Substitutions in a nanobody directed at BrxF

The target was the BREX-3 system P-loop-containing protein BrxF from Limosilactobacillus mucosae.

Target sequence: MNDELLKAIQQSVNDIQGNYYKLKVIKTKSANVNELCKKLGLPYINVNLQLSLFLMKNQSKNNPLTAQQWINNLCKNYQVIVLDYFELLYKPSLKLQPISLMRNLSKYNGIILIWRYDVHRCSNGKISLVYANPNHLEYQIDDITTEEYMGEDYEI

Starting nanobody, numbered sequentially along the chain: QVQLQESGGGLVQPGGSLRLSCAASGSTSGIITMGWYRQVPGKERELVATIFSNGITNFADSARGRFTISRGNAKNTVYLQMNNLKPEDTAVYYCWSFDYDSGGELTWGQGTQVTVSS

Predicted starting complex, target first:
């Protein structure tokens, strides 16, 4: 299990070069992604944790930096970055489209997303990331390409 | 099986430069990632720099802007150019590699000492 996930992370880095959108999505439930990224010398960010810390430091309601500005500034520092645990970006008050945001940022910098939620494969071969907001009873659904998806399993 | 040989360590004054080399030998056709870690006695190894086979690099914050990493023409040799060295850079520097065919195990060199004396 860890061997295959380690290989998938490394292959994502190698495959990301040359794409217009340098975006890869790996579906896993593994708690070991941070340790695997350390083995490969990859920058790894727990977005919920780091964004929460940023927002706490910028608690003045008059002049906060946006979550979007924060993630943009983070990603531009790295040729490739691994982002994990980013449920905070789905918070309705932030008014973000997280996958679309990441895809747009990935034009210039490589982004590997660790996806921990539902994946649906449509009959036409399209792959959809499905996030169910626990407080809203709505789904955010984002399509990705087969080249972007590096998961070990496909779900119906 | 991959074997790694480091060279280029030594004693240097603060502000000086060193170039470390790491040559991979053996079954190297699957190597896709190489890099450098360092270890100060009593501390865990820490990342210095990584280079992937496609040329993507990553640096620790302490190295960014002062160090560069590159691969040789055959991509089986990695160089770490260290400029503006500080006493805090004193450590044993380990080359490492990840071979796609290795089953997820890293290969480490024996280490080379870098000493920056004030």
């Amino acid at each position: 299990m860890n061997d295959e996930l380690l290989k998938a992370i490394q292959q994502s880095v190698n495959d990301i070069q040359g794409n217009y959108y340098k975006l890869k999505v790996i579906k896993t439930k593994s708690a070991n992604v941070n340790e695997l990224c350390k083995k490969l010398g990859l920058p790894y960010i727990n977005v919920n944790l780091q964004l929460s810390l940023f927002l706490m430091k910028n608690q003045s309601k008059n002049n906060p930096l946006t979550a979007q500005q924060w993630i943009n500034n983070l990603c531009k520092n790295y040729q490739v970055i691994v982002l994990d645990y980013f449920e905070l970006l789905y918070k309705p008050s932030l008014k973000l489209q997280p996958i679309s945001l990441m895809r747009n940022l990935s034009k210039y910098n490589g982004i590997i997303l660790i996806w921990r939620y539902d994946v649906h494969r449509c009959s036409n071969g399209k792959i959809s990331l499905v996030y169910a907001n626990p407080n809203h009873l709505e789904y955010q659904i984002d399509d990705i390409t087969t080249e972007e998806y590096m998961g070990e399993d496909y779900e119906i | 099986q991959v074997q790694l040989q480091e060279s280029g360590g030594g004693l240097v004054q603060p502000g000086g430069s060193l170039r470390l080399s790491c040559a991979a030998s053996g079954s190297t056709s699957g190597i896709i990632t190489m890099g450098w870690y360092r270890q100060v006695p009593g501390k865990e190894r820490e990342l210095v720099a990584t280079i992937f086979s496609n040329g993507i690099t990553n640096f620790a914050d302490s190295a960014r802007g002062r160090f560069t990493i590159s691969r040789g023409n055959a991509k089986n040799t990695v160089y770490l150019q260290m400029n503006n060295l500080k006493p805090e850079d004193t450590a044993v520097y380990y080359c490492w590699s990840f071979d796609y065919d290795s089953g997820g195990e890293l290969t480490w060199g024996q280490g080379t000492q870098v000493t920056v004396s004030s």

Nothing was measured in the laboratory: all structures were computed, and each effect was judged by how a prediction model scored the interface.

Round 1. S53N+G55A+F98L ranked lower than the starting nanobody, which remained the working design. In CDR2, S53 and G55 had only grazed target N14 and Q79, respectively, whereas F98 in CDR3 had packed against target L6, Q10 and L40. The variant could not be placed reliably, so its contacts were unknown and no one substitution could be blamed.

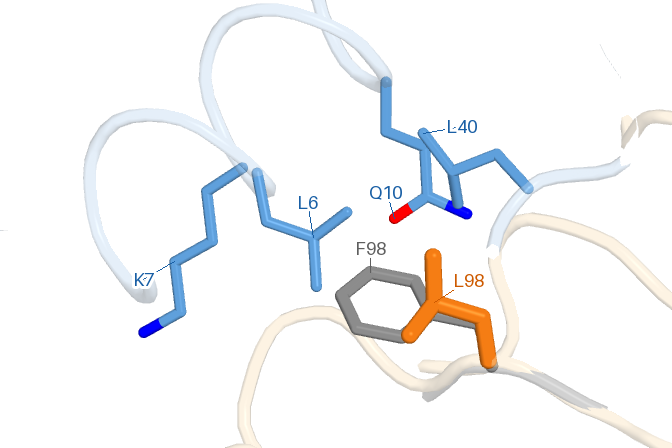
F98L overlaid on the earlier pose near target L6, K7, Q10 and L40, with the old side chain gray, the new one orange and target residues blue. Dashes in these pictures mark polar contacts in a single prediction; the text follows the consensus of the predictions, so the two can differ.

Round 2. I32F+I56L+G103D was superior by the score and became the working design. In CDR2, L56 lay against target Q17, Q79 and V80, where isoleucine had met V13 and V80. Position 32 in CDR1 lost its packing on target Q10, but binder I31 now contacted Q10 and N14, and binder S53 hydrogen-bonded to N14. Position 103 in CDR3 still only brushed target D3. The gain could not be divided among the three substitutions.

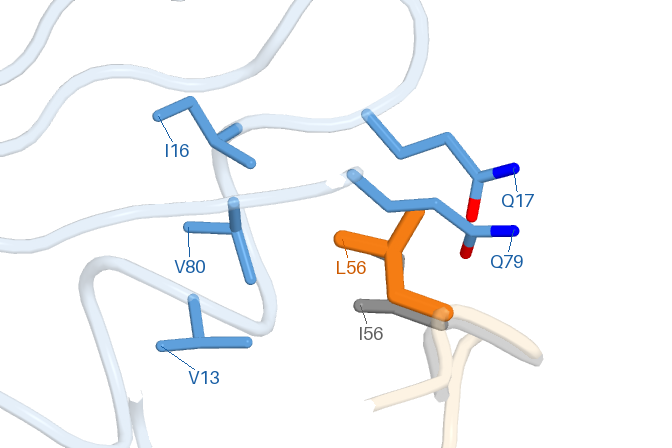
I56L beside target V13, I16, Q17, Q79 and V80.

Round 3. S53T was predicted to be neutral and was not retained. The serine's hydrogen bond to target N14 gave way to a marginal contact, suggesting that this bond contributed little and that an extra methyl group could be accommodated.

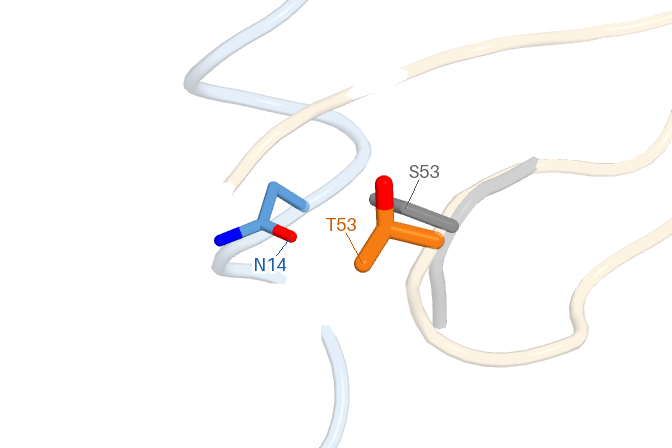
S53T next to target N14.

Round 4. I31S+N54D+F98L was expected to reduce affinity greatly and was discarded. Binder I31 had rested on target Q10 and N14, binder N54 had hydrogen-bonded to the backbone of V13 and N14, and binder F98 had covered L6, Q10 and L40. No dependable pose emerged. Smaller nonpolar surfaces and a new negative charge were both plausible causes.

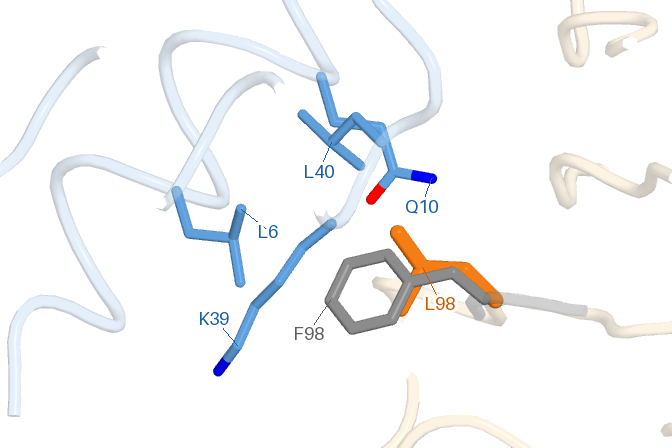
F98L superimposed on the earlier pose, with target L6, Q10, K39 and L40.

Round 5. T57W+F98Y+D99T ranked about level with the working design, which was kept. In CDR2, W57 preserved the backbone hydrogen bond to target Q79 but replaced the side-chain bond with packing. Y98 lay on target K39 and L40, leaving L6 and Q10, and position 99 lost a faint contact with Q10. In CDR1, F32 settled onto target Q10, V13 and L40 as I31 and T33 disengaged. These gains and losses may have offset one another.

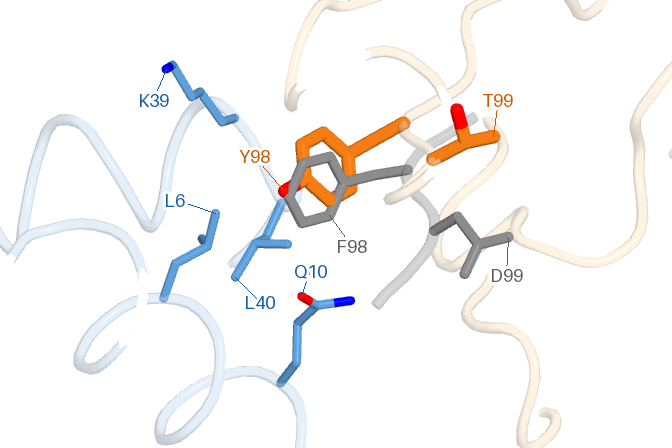
F98Y and D99T near target L6, Q10, K39 and L40.

Round 6. S53H was predicted to impair binding severely and was rejected. The serine had hydrogen-bonded to target N14, while the histidine variant had no reliable pose. Since threonine had given up that bond without penalty, the bulk of the imidazole ring was the likelier difficulty.

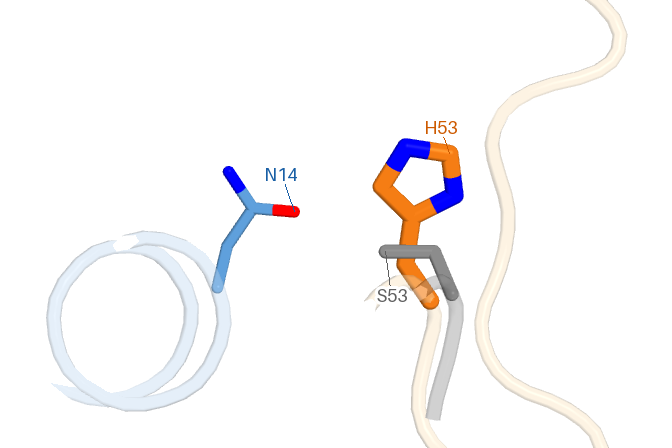
S53H overlaid on the earlier pose beside target N14.

Round 7. T33S was predicted to be beneficial and entered the working design. T33 in CDR1 had hydrogen-bonded to target Q10, whereas S33 bonded to the backbone of L40, at the end of another helix. Binder F32 came to rest on target Q10, V13 and L40, while binder I31 lost its packing and framework Y37 lost its bond to the target K38 backbone. Removing the methyl group may have let the hydroxyl reach a better partner and the loop sit more favorably.

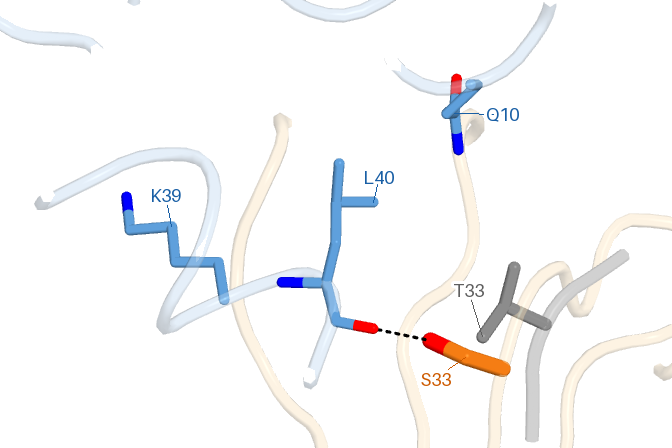
T33S with target Q10, K39 and L40.

Round 8. F52W was inferior by the score and was not kept. F52 in CDR2 had occupied a hydrophobic patch formed by target V13, L42 and V80. Tryptophan retained V13 and L42, added G41 and hydrogen-bonded to the L40 backbone, but it lost V80, and binder N58 separated from target P43. The larger ring apparently fitted less well, despite its new bond.

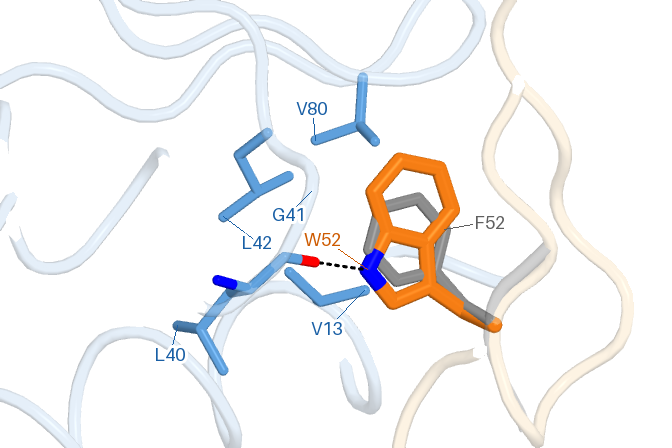
F52W among target V13, L40, G41, L42 and V80.

Round 9. F52V+S53T+G104P ranked far lower, leaving the working design unchanged. Binder F52 had packed on target V13, L42 and V80, binder S53 had grazed N14, and the backbone of G104 in CDR3 had hydrogen-bonded to target K39. The variant's placement was uncertain. S53T had been neutral earlier, so suspicion fell on the short valine and on proline, which restricts the backbone and lacks an amide hydrogen.

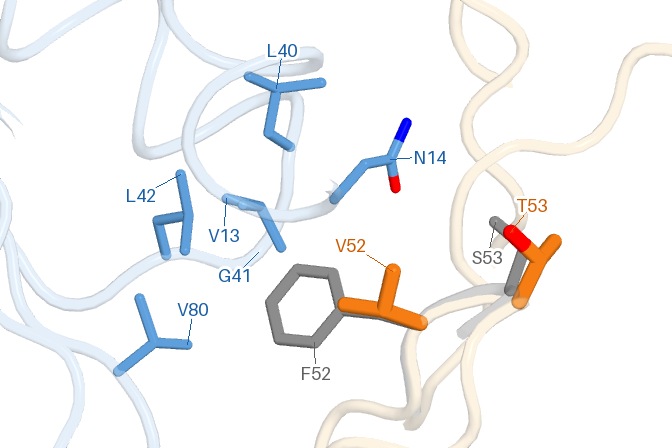
F52V and S53T superimposed on the earlier pose, with target V13, N14, L42 and V80.

Round 10. N54D alone was predicted to be strongly deleterious and was set aside. N54 had hydrogen-bonded to the target V13 backbone, packed on Q17 and bonded to Q17 through its own backbone. No credible pose was found with aspartate. Although similar in shape, aspartate cannot donate a side-chain hydrogen bond and would probably place a negative charge against a backbone carbonyl. This substitution might also have sufficed to explain round 4.

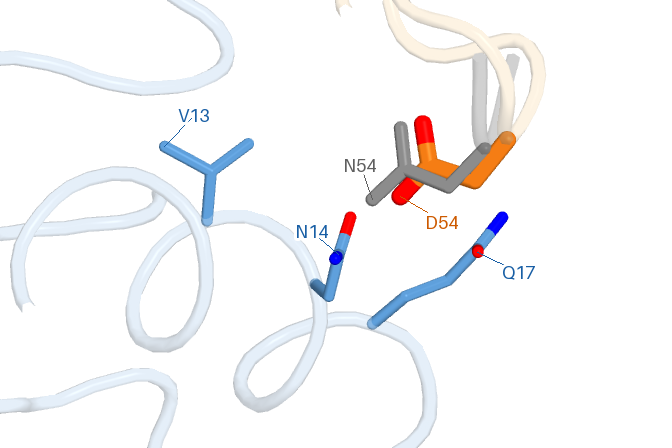
N54D overlaid on the earlier pose near target V13, N14 and Q17.

Round 11. With F52L, affinity was expected to fall sharply, and phenylalanine was retained. The model found no convincing pose to replace the packing on target V13, L42 and V80. Leucine is also hydrophobic, so the patch seemed to need the breadth and flatness of a ring as well.

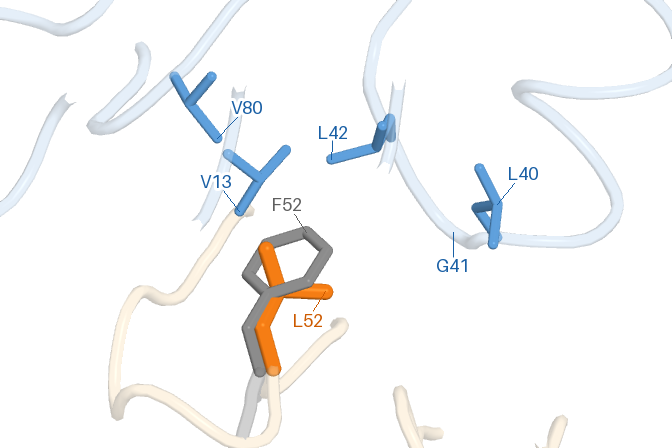
F52L with target V13, L40, G41, L42 and V80.

Round 12. F52H was markedly inferior by the score and was dropped. It too yielded no trustworthy pose. Histidine offers a flat ring, but one that is smaller and more polar, and presumably ill suited to target V13, L42 and V80. Together, the variants at binder position 52 pointed to a narrow preference in both size and polarity.

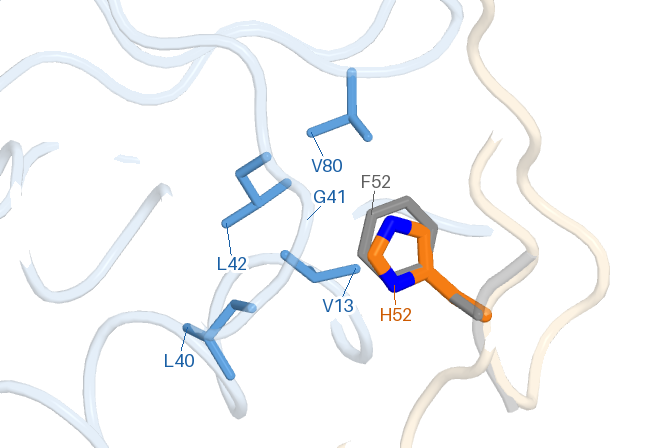
F52H superimposed on the earlier pose among target V13, L40, G41, L42 and V80.

Round 13. F32I+Y100S+D103S was predicted to impair binding substantially and was not adopted. I32 kept target Q10 and L40 but, unlike phenylalanine, did not reach V13. In CDR3, Y100 had packed on target K7 and Q10 and D103 had brushed M1, whereas neither serine made a stable contact. Binder L56 also left target V80. The interface thus thinned in several places, without revealing which substitution was responsible.

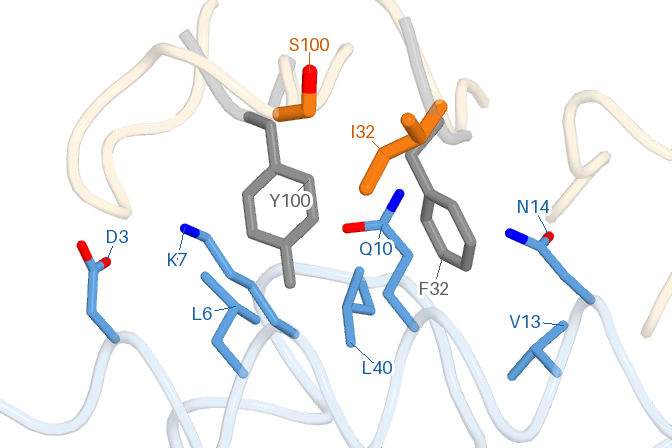
F32I and Y100S near target K7, Q10, V13 and L40.

Round 14. F32I+N54F+L106V ranked much lower, and the working design stood. Binder F32 had covered target Q10, V13 and L40, binder N54 had bonded to V13 and Q17, and L106 in CDR3 had lain against target K39. The variant's pose was unresolved. Phenylalanine, like aspartate, lacks a side-chain donor for the V13 backbone, but the two smaller side chains could equally have contributed.

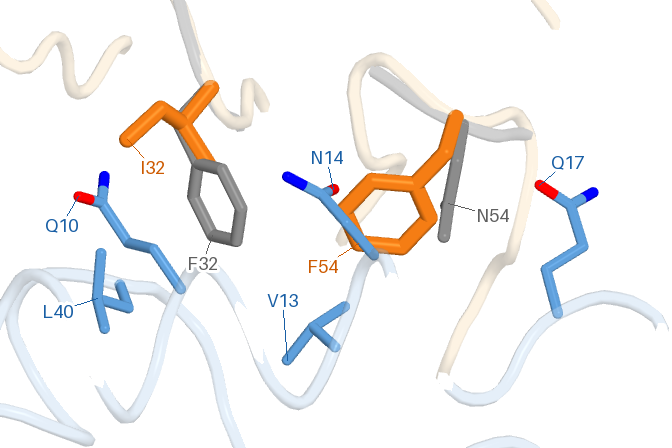
N54F and F32I overlaid on the earlier pose, with target Q10, V13, Q17 and L40.

Round 15. Y100S alone was expected to enhance affinity greatly and was incorporated into the working design. The tyrosine's packing on target K7 and Q10 was replaced by a hydrogen bond from serine to Q10. A small hydroxyl-bearing side chain evidently suited this polar part of the helix better than a bulky ring. The loss in round 13 therefore appeared to depend on F32I, D103S or both, in whose company S100 had not formed this bond.

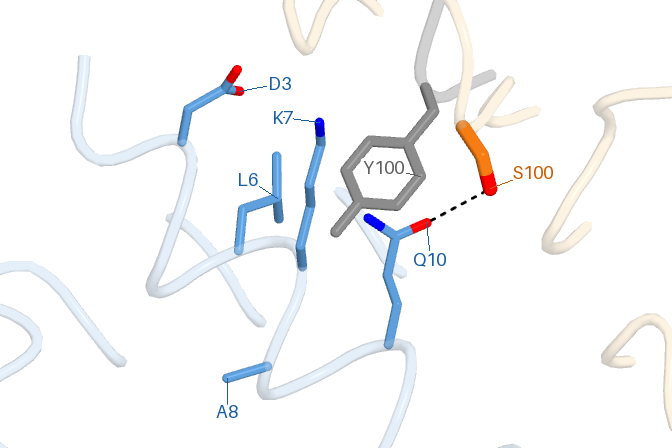
Y100S beside target D3, L6, K7, A8 and Q10.

Round 16. F98T was predicted to be deleterious and was not carried forward. F98 had packed against target L6, K39 and L40, while threonine made only a hydrogen bond to the K39 backbone. Binder T57, S100 and G104 also lost hydrogen bonds to target Q79, Q10 and K39, respectively. The ring probably both covered nonpolar surface and steadied CDR3, consistent with the neutral variant containing tyrosine and the lower-ranked ones containing leucine.

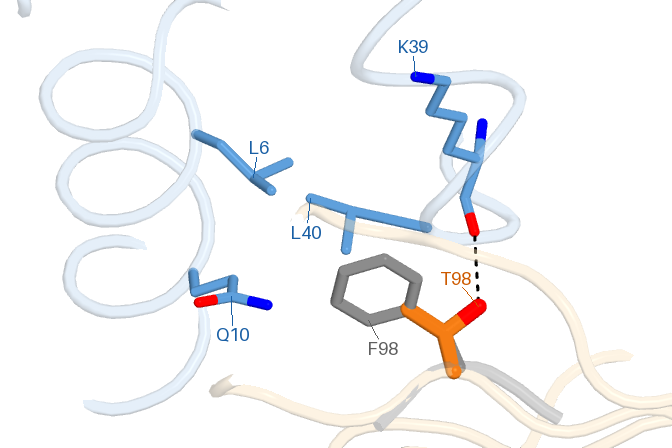
F98T with target L6, Q10, K39 and L40.

The best design overall was that of round 15, carrying I32F+T33S+I56L+Y100S+G103D. It ranked far higher than the starting nanobody, and its interface was predicted with confidence.

Final sequence: QVQLQESGGGLVQPGGSLRLSCAASGSTSGIFSMGWYRQVPGKERELVATIFSNGLTNFADSARGRFTISRGNAKNTVYLQMNNLKPEDTAVYYCWSFDSDSDGELTWGQGTQVTVSS

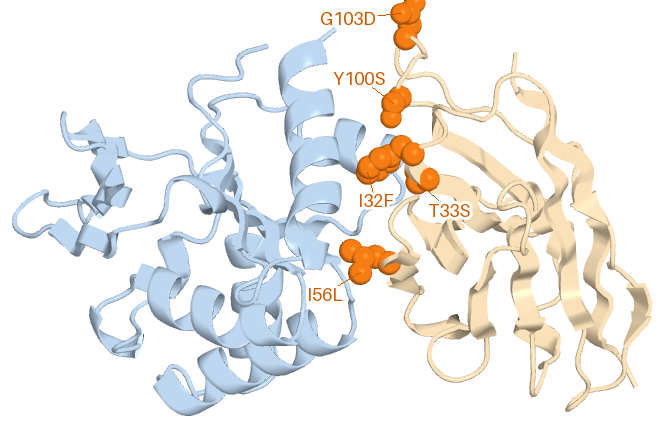
The final complex, with the target pale blue, the binder pale orange and side chains that differ from the start as orange spheres.

Against this target, the predictions favored hydrophobic coverage of two adjoining patches. Target V13, L42 and V80 called for phenylalanine at binder position 52, flanked by L56 on I16, Q79 and V80. The patch around target L6 and L40 was covered by binder F32, W96 and F98, with direct evidence for a ring only at position 98. Around these patches, the predictions favored compact polar side chains: binder S33 bonding to the target L40 backbone, N54 to the V13 backbone and S100 to Q10. Binder T50, T57, N58, R64 and G104 supplied further hydrogen bonds, although none was varied alone. The changes to avoid were a larger, smaller or more polar side chain at binder position 52, histidine at 53, aspartate at 54, threonine at 98 and a return to tyrosine at 100. An added hydrogen bond did not appear to compensate for lost hydrophobic fit.